User: The target is acyl carrier protein from Acidobacteriota.

Target sequence: MSESVSPEVLTRVLRTLAETQKLPFEQVTPEATFEQLNIDSLDGINILFALENEFDINIPDESARLVRNVRQLAEGVQKLINEKPAPAA

Starting minibinder: SSPAEQAAIRAEAGRLKRMLKFTHRHLRKLASLHEDNVKRVAELEASGAASEEEEEELETAKRNVKKLKRFMKGYKRLAKRLEREIAELEAQ

Folding the sequences together gives this model.
């Protein structure tokens, strides 16, 4: 239907990030920047790993470097989900 | 067990094997970053941090070494747990 991030994917990304960083869920909003959440580059690597497991995708490091807030992260995740090949038999 | 139960066990083992694969890849990435930061600490300490920028870099690298060790410890435990779970499922 849409190339933008679905509400379901967005919610799962927000939850995953909050759980990984041990942040109150209400503090993690789509507009929050990683700087505002005190997420450094190493935290980012852990977050990407958690997202790869949550969605069964591969997130290239170079794709993540361009992402500055949670919404952009969720949009990137959605794009990778959309590009994922059909499940292997 | 029934054929349906055996198929479910194989599917779950497959899922855990994929998760283990991701965990090993993550550990390799963390280990590489750890080695880079350990090397950088040694370089800056040996030559002396000559500038404010290099002093900040040294402190950051030290912090990274400590943080990466903690992350690696946790994910090594996860990998071991996954290996046991897979083995238990495949023994069924």
């Amino acid at each position: 239907m849409s190339e933008s991030v679905s509400p379901e994917v967005l919610t799962r990304v927000l939850r995953t990030l909050a759980e990984t960083q041990k942040l109150p869920f209400e503090q993690v909003t789509p507009e929050a920047t990683f700087e505002q959440l005190n997420i450094d580059s190493l935290d980012g690597i852990n977050i990407l790993f958690a997202l790869e497991n949550e969605f069964d995708i591969n997130i290239p490091d170079e794709s993540a470097r361009l992402v500055r807030n949670v919404r952009q992260l969720a949009e990137g995740v959605q794009k990778l989900i959309n590009e994922k090949p059909a499940p292997a038999a | 067990s029934s054929p349906a139960e055996q198929a479910a066990i194989r599917a779950e083992a497959g899922r855990l094997k994929r998760m283990l694969k991701f965990t090993h890849r993550h550990l390799r990435k963390l280990a590489s970053l750890h080695e880079d930061n350990v090397k950088r600490v040694a370089e800056l300490e040996a030559s002396g941090a000559a500038s404010e920028e290099e002093e900040e870099e040294l402190e950051t690298a030290k912090r990274n070494v400590k943080k990466l060790k903690r992350f690696m410890k946790g994910y090594k435990r996860l990998a071991k747990r996954l290996e046991r779970e897979i083995a238990e499922l495949e023994a069924q």

Expert: Every structure and binding outcome here comes from computation rather than experiment.

User: Binder Lys29 forms a salt bridge with target Asp61. Would you expect lysine 29 to valine to destabilise the complex?

Expert: No, the complex is likely stabilised greatly, and this variant becomes the current lead. Val29 rests against target Phe49, suggesting that a compact hydrophobic group suits this spot. Binder Arg18 and Phe22 also gain contacts around target Asp56.

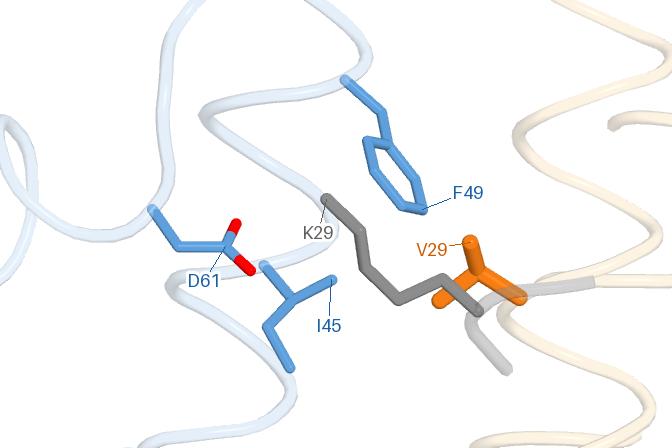
Lysine 29 to valine, with the old side chain gray, the new one orange, and target Ile45, Phe49 and Asp61 blue. Here and below, any dashes link polar atoms that lie close in one sampled model; the text counts only contacts that most of the models share.

User: Binder Met19 grazes target Asn53. Does the methionine 19 to glutamine variant retain less affinity than the current lead?

Expert: No, predicted affinity is about the same, so methionine stays. Glutamine hydrogen-bonds with target Asn53, perhaps only replacing bonds to water.

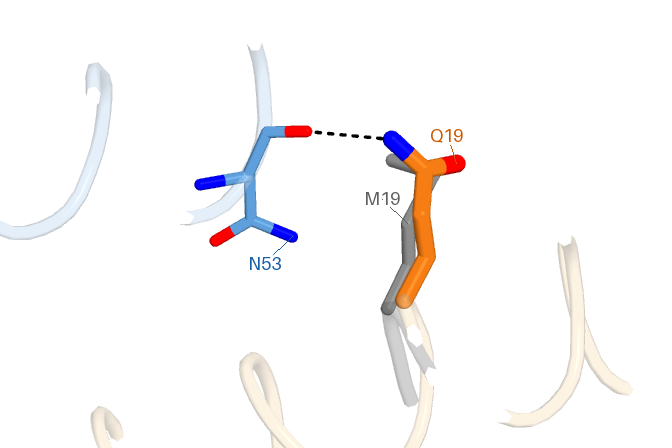
Methionine 19 to glutamine, beside target Asn53.

User: Binder Leu33 lightly brushes target Leu42 and Ile45. With leucine 33 to glycine, is binding stronger or weaker?

Expert: Much weaker in the prediction, and no reliable bound arrangement emerges. Such light contacts hardly explain that; flexible glycine may undermine the first helix.

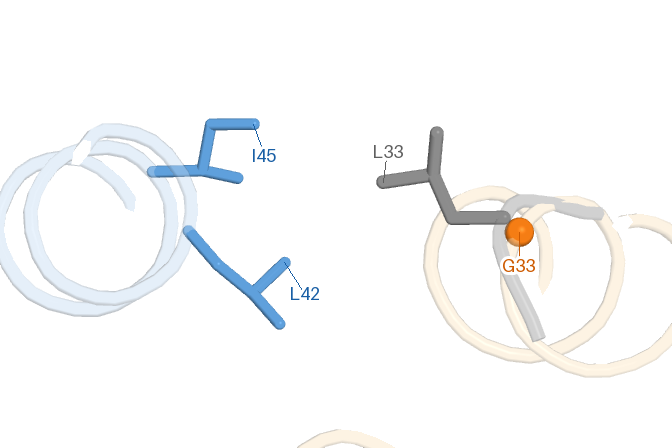
Leucine 33 to glycine, near target Leu42 and Ile45.

User: Binder Lys21 has no lasting target contact. Would lysine 21 to alanine destabilise the complex?

Expert: No, stability likely stays the same, and the current lead stands. Alanine makes no lasting contact either, which probably explains the tolerance.

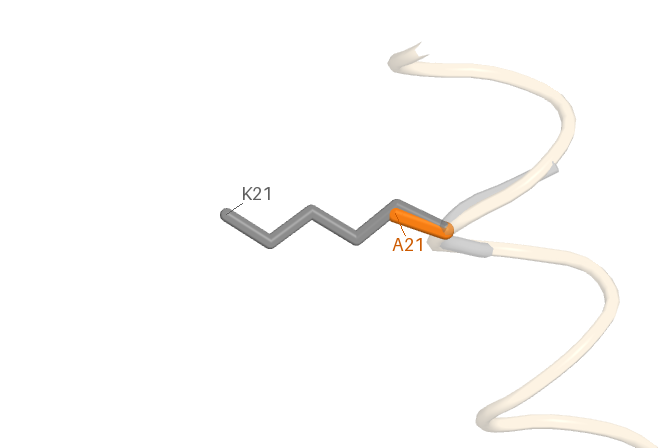
Lysine 21 to alanine, with no target residue close enough to draw.

User: Binder Tyr75 hydrogen-bonds to target Asn46 and lies against Phe49. Does tyrosine 75 to lysine leave less affinity?

Expert: No, it is predicted to hold more, and Lys75 joins Val29 in the current lead. Lysine still reaches target Phe49, while binder Met19 settles against target Asn53. Its long chain may preserve packing while its positive charge suits this acidic target.

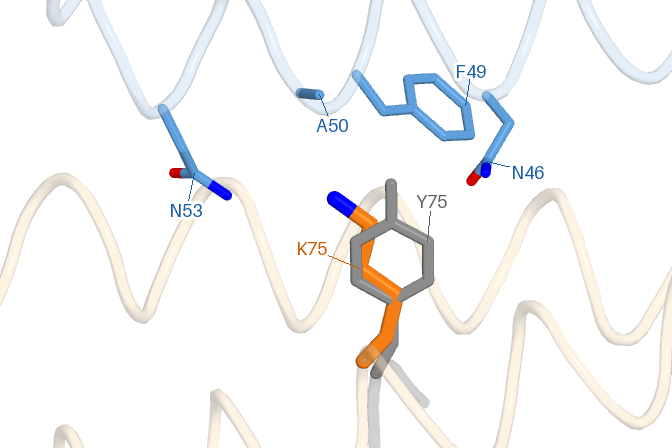
Tyrosine 75 to lysine, with target Asn46, Phe49, Ala50 and Asn53.

User: Binder Lys75 now touches target Phe49. Does lysine 75 to threonine make binding stronger or weaker?

Expert: Weaker, as modelled, so lysine stays. Threonine makes no steady contact, and binder Val29 loses target Phe49 as neighbouring contacts rearrange. A short, uncharged side chain that favors helices less probably fits poorly here.

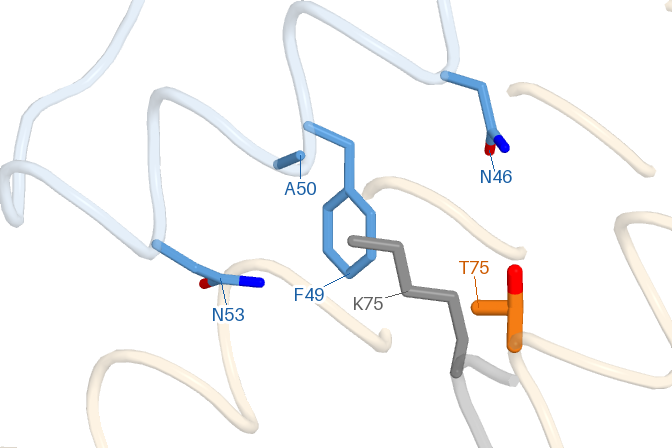
Lysine 75 to threonine, with target Asn46, Phe49, Ala50 and Asn53.

User: Binder His26 sits against target Phe49 and hydrogen-bonds to Glu52. Would histidine 26 to isoleucine destabilise the complex?

Expert: Yes, it is likely destabilised severely, and the binder cannot be placed with confidence. Isoleucine has neither a flat ring nor a side-chain hydrogen-bonding group, and this site may need both.

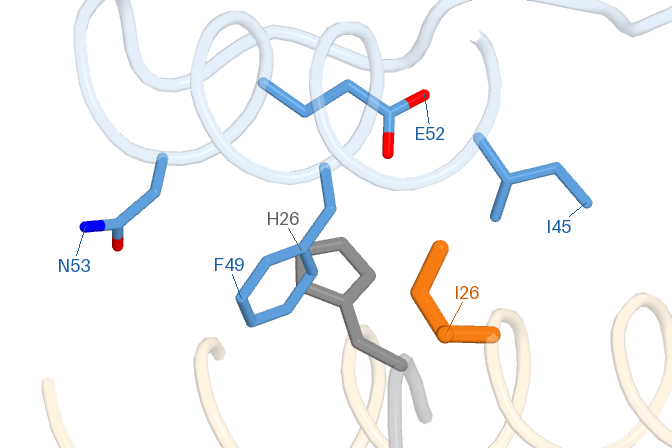
Histidine 26 to isoleucine, with target Ile45, Phe49, Glu52 and Asn53.

User: Binder Phe71 contacts target Leu42 and Asn46. Does the phenylalanine 71 to leucine variant retain less affinity?

Expert: Yes, it is predicted to retain less. Leucine keeps target Asn46 but loses Leu42, so it seems too small to span both.

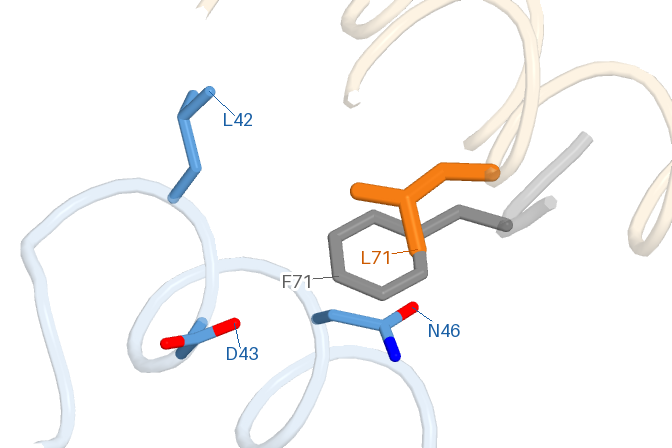
Phenylalanine 71 to leucine, with target Leu42, Asp43 and Asn46.

User: At that same contact with target Leu42 and Asn46, is binding stronger or weaker with phenylalanine 71 to tryptophan?

Expert: Neither; computed binding is about equal, so phenylalanine stays. Tryptophan covers both and adds target Asp43, though binder Lys67 and Lys75 lose some packing. Either aromatic side chain appears large enough.

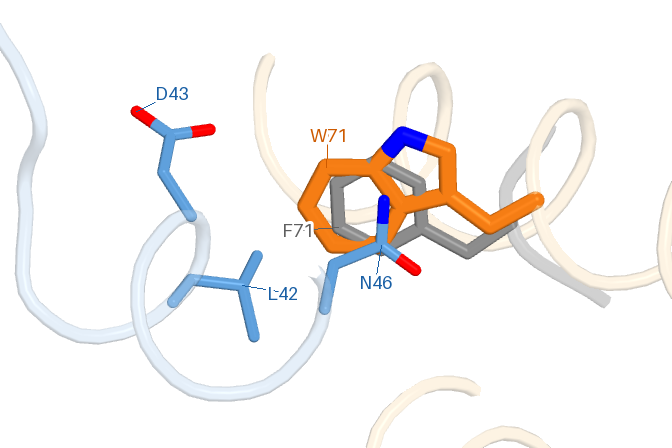
Phenylalanine 71 to tryptophan, with target Leu42, Asp43 and Asn46.

User: Binder Gly74 makes no consistent target contact. Would you expect glycine 74 to lysine to destabilise the complex?

Expert: No, stability is likely unchanged, and glycine is kept. Lysine finds no steady partner either, suggesting a position outside the interface.

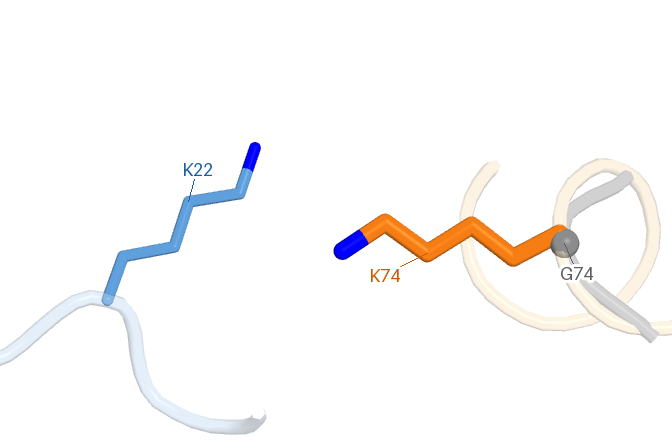
Glycine 74 to lysine, near target Lys22.

User: Binder Asn64 rests on target Leu42. Does asparagine 64 to glutamate leave less affinity than the current lead has?

Expert: Yes, far less is predicted. Glutamate lies near target Asp40, the binder shifts, and its Arg18 loses a salt bridge to target Asp56. Repulsion between the negative charges is the probable cause.

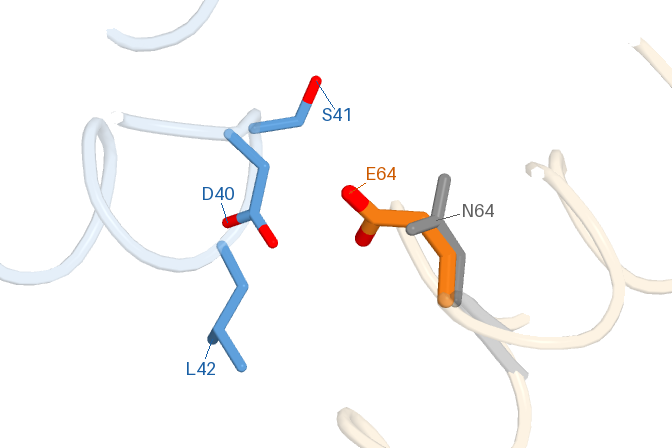
Asparagine 64 to glutamate, with the old binder laid onto the new pose beside target Asp40, Ser41 and Leu42.

User: Binder His26 engages target Phe49 and Glu52. With histidine 26 to proline, is binding stronger or weaker?

Expert: Far weaker, by prediction. Proline still touches target Phe49, but the Glu52 hydrogen bond disappears, as does one between binder Thr23 and target Asn53. Proline may also distort the helix.

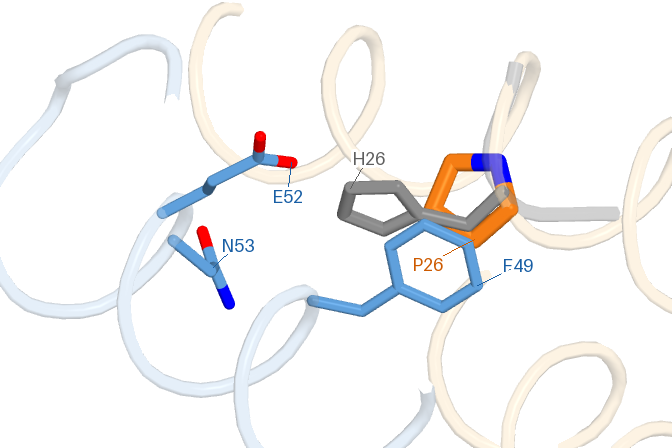
Histidine 26 to proline, with target Phe49, Glu52 and Asn53.

User: Binder Arg70 only skims target Lys22. Would arginine 70 to glutamate destabilise the complex?

Expert: No, stability likely stays level, and arginine remains. Glutamate forms no lasting pair with target Lys22, so the position is probably too peripheral for charge to matter.

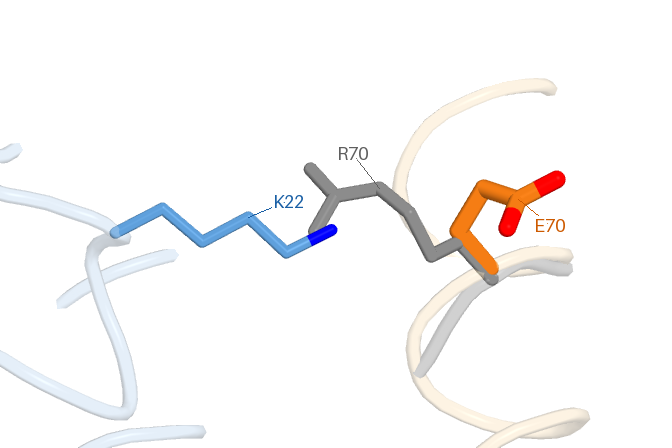
Arginine 70 to glutamate, near target Lys22.

User: Binder Arg25 makes a salt bridge with target Glu52 and a hydrogen bond to Asn58. Does the arginine 25 to glutamate variant retain less affinity?

Expert: No, modelled affinity is about the same, and the current lead stands. Both interactions vanish, so the contacts do not explain this; exposure to water may limit their worth.

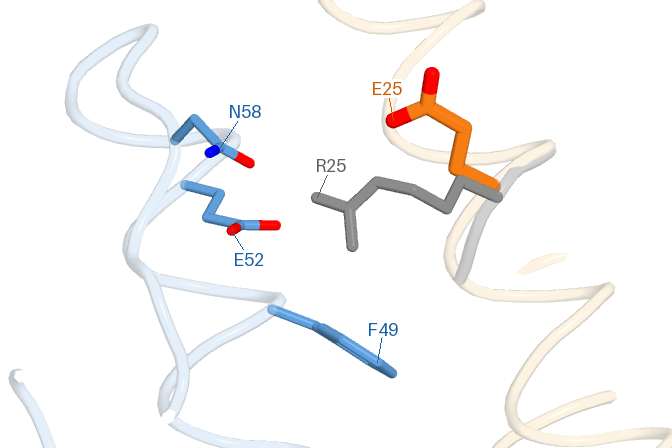
Arginine 25 to glutamate, with target Phe49, Glu52 and Asn58.

User: Binder Met19 now leans on target Asn53. Is binding stronger or weaker with methionine 19 to serine?

Expert: Neither; it is predicted to be about equal, so methionine stays. Serine hydrogen-bonds to target Asn53, apparently an even trade for the packing.

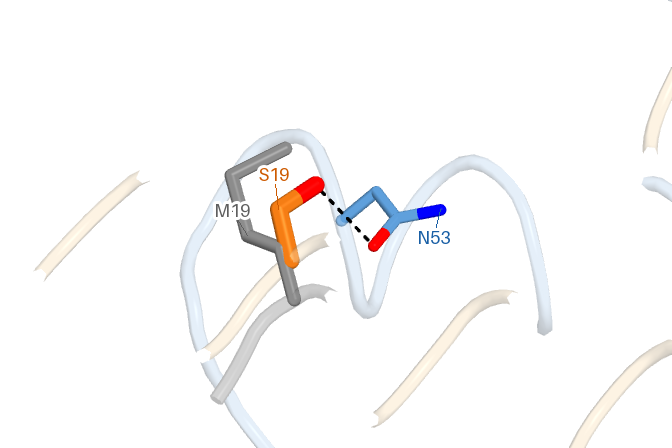
Methionine 19 to serine, beside target Asn53.

User: Binder Phe22 lies across target Glu52, Asp56, Ile57 and Asn58. Would phenylalanine 22 to valine destabilise the complex?

Expert: No, stability likely stays the same, and phenylalanine is kept. Valine only grazes target Glu52 and Asn53. A new hydrogen bond from binder Lys75 to target Asn53 may compensate, or the ring may gain little from this mostly polar patch.

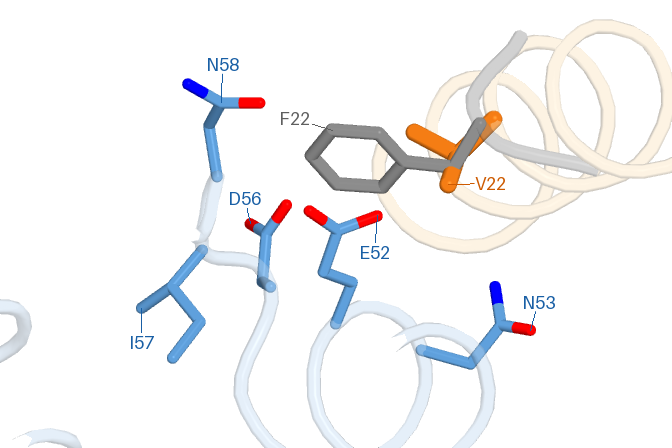
Phenylalanine 22 to valine, with target Glu52, Asn53, Asp56, Ile57 and Asn58.

User: Which design comes out best overall?

Expert: The one combining lysine 29 to valine with tyrosine 75 to lysine. It is predicted to bind far better than the start, with a confidently modelled interface.

Final sequence: SSPAEQAAIRAEAGRLKRMLKFTHRHLRVLASLHEDNVKRVAELEASGAASEEEEEELETAKRNVKKLKRFMKGKKRLAKRLEREIAELEAQ

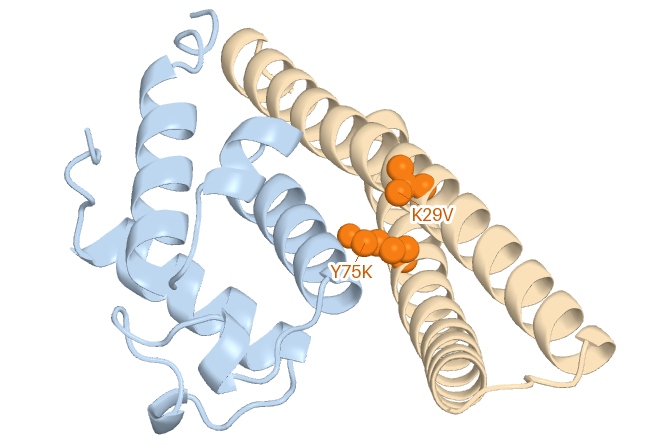
The final complex, with the target pale blue, the binder pale orange, and the substituted side chains Val29 and Lys75 as orange spheres.

User: What does this target want from a binder?

Expert: The predictions favor two helices covering target Phe49 and Leu42. Around Phe49, they favor a compact hydrophobic residue at binder position 29, a long, positive lysine at 75, and histidine at 26, which both packs and hydrogen-bonds to target Glu52.

Over target Leu42, they favor a large aromatic residue at binder position 71 and neutral asparagine over glutamate at 64. Binder Lys67 pairs with target Asp40 and Asp43, and binder Leu30 and Leu68 add packing, though no variant tests these three.

Binder positions 19, 21, 22, 25, 70 and 74 tolerate the substitutions tried, even where contacts look extensive. The predictions argue against isoleucine or proline at 26, glycine at 33, smaller side chains at 71 or 75, and a negative charge facing target Asp40.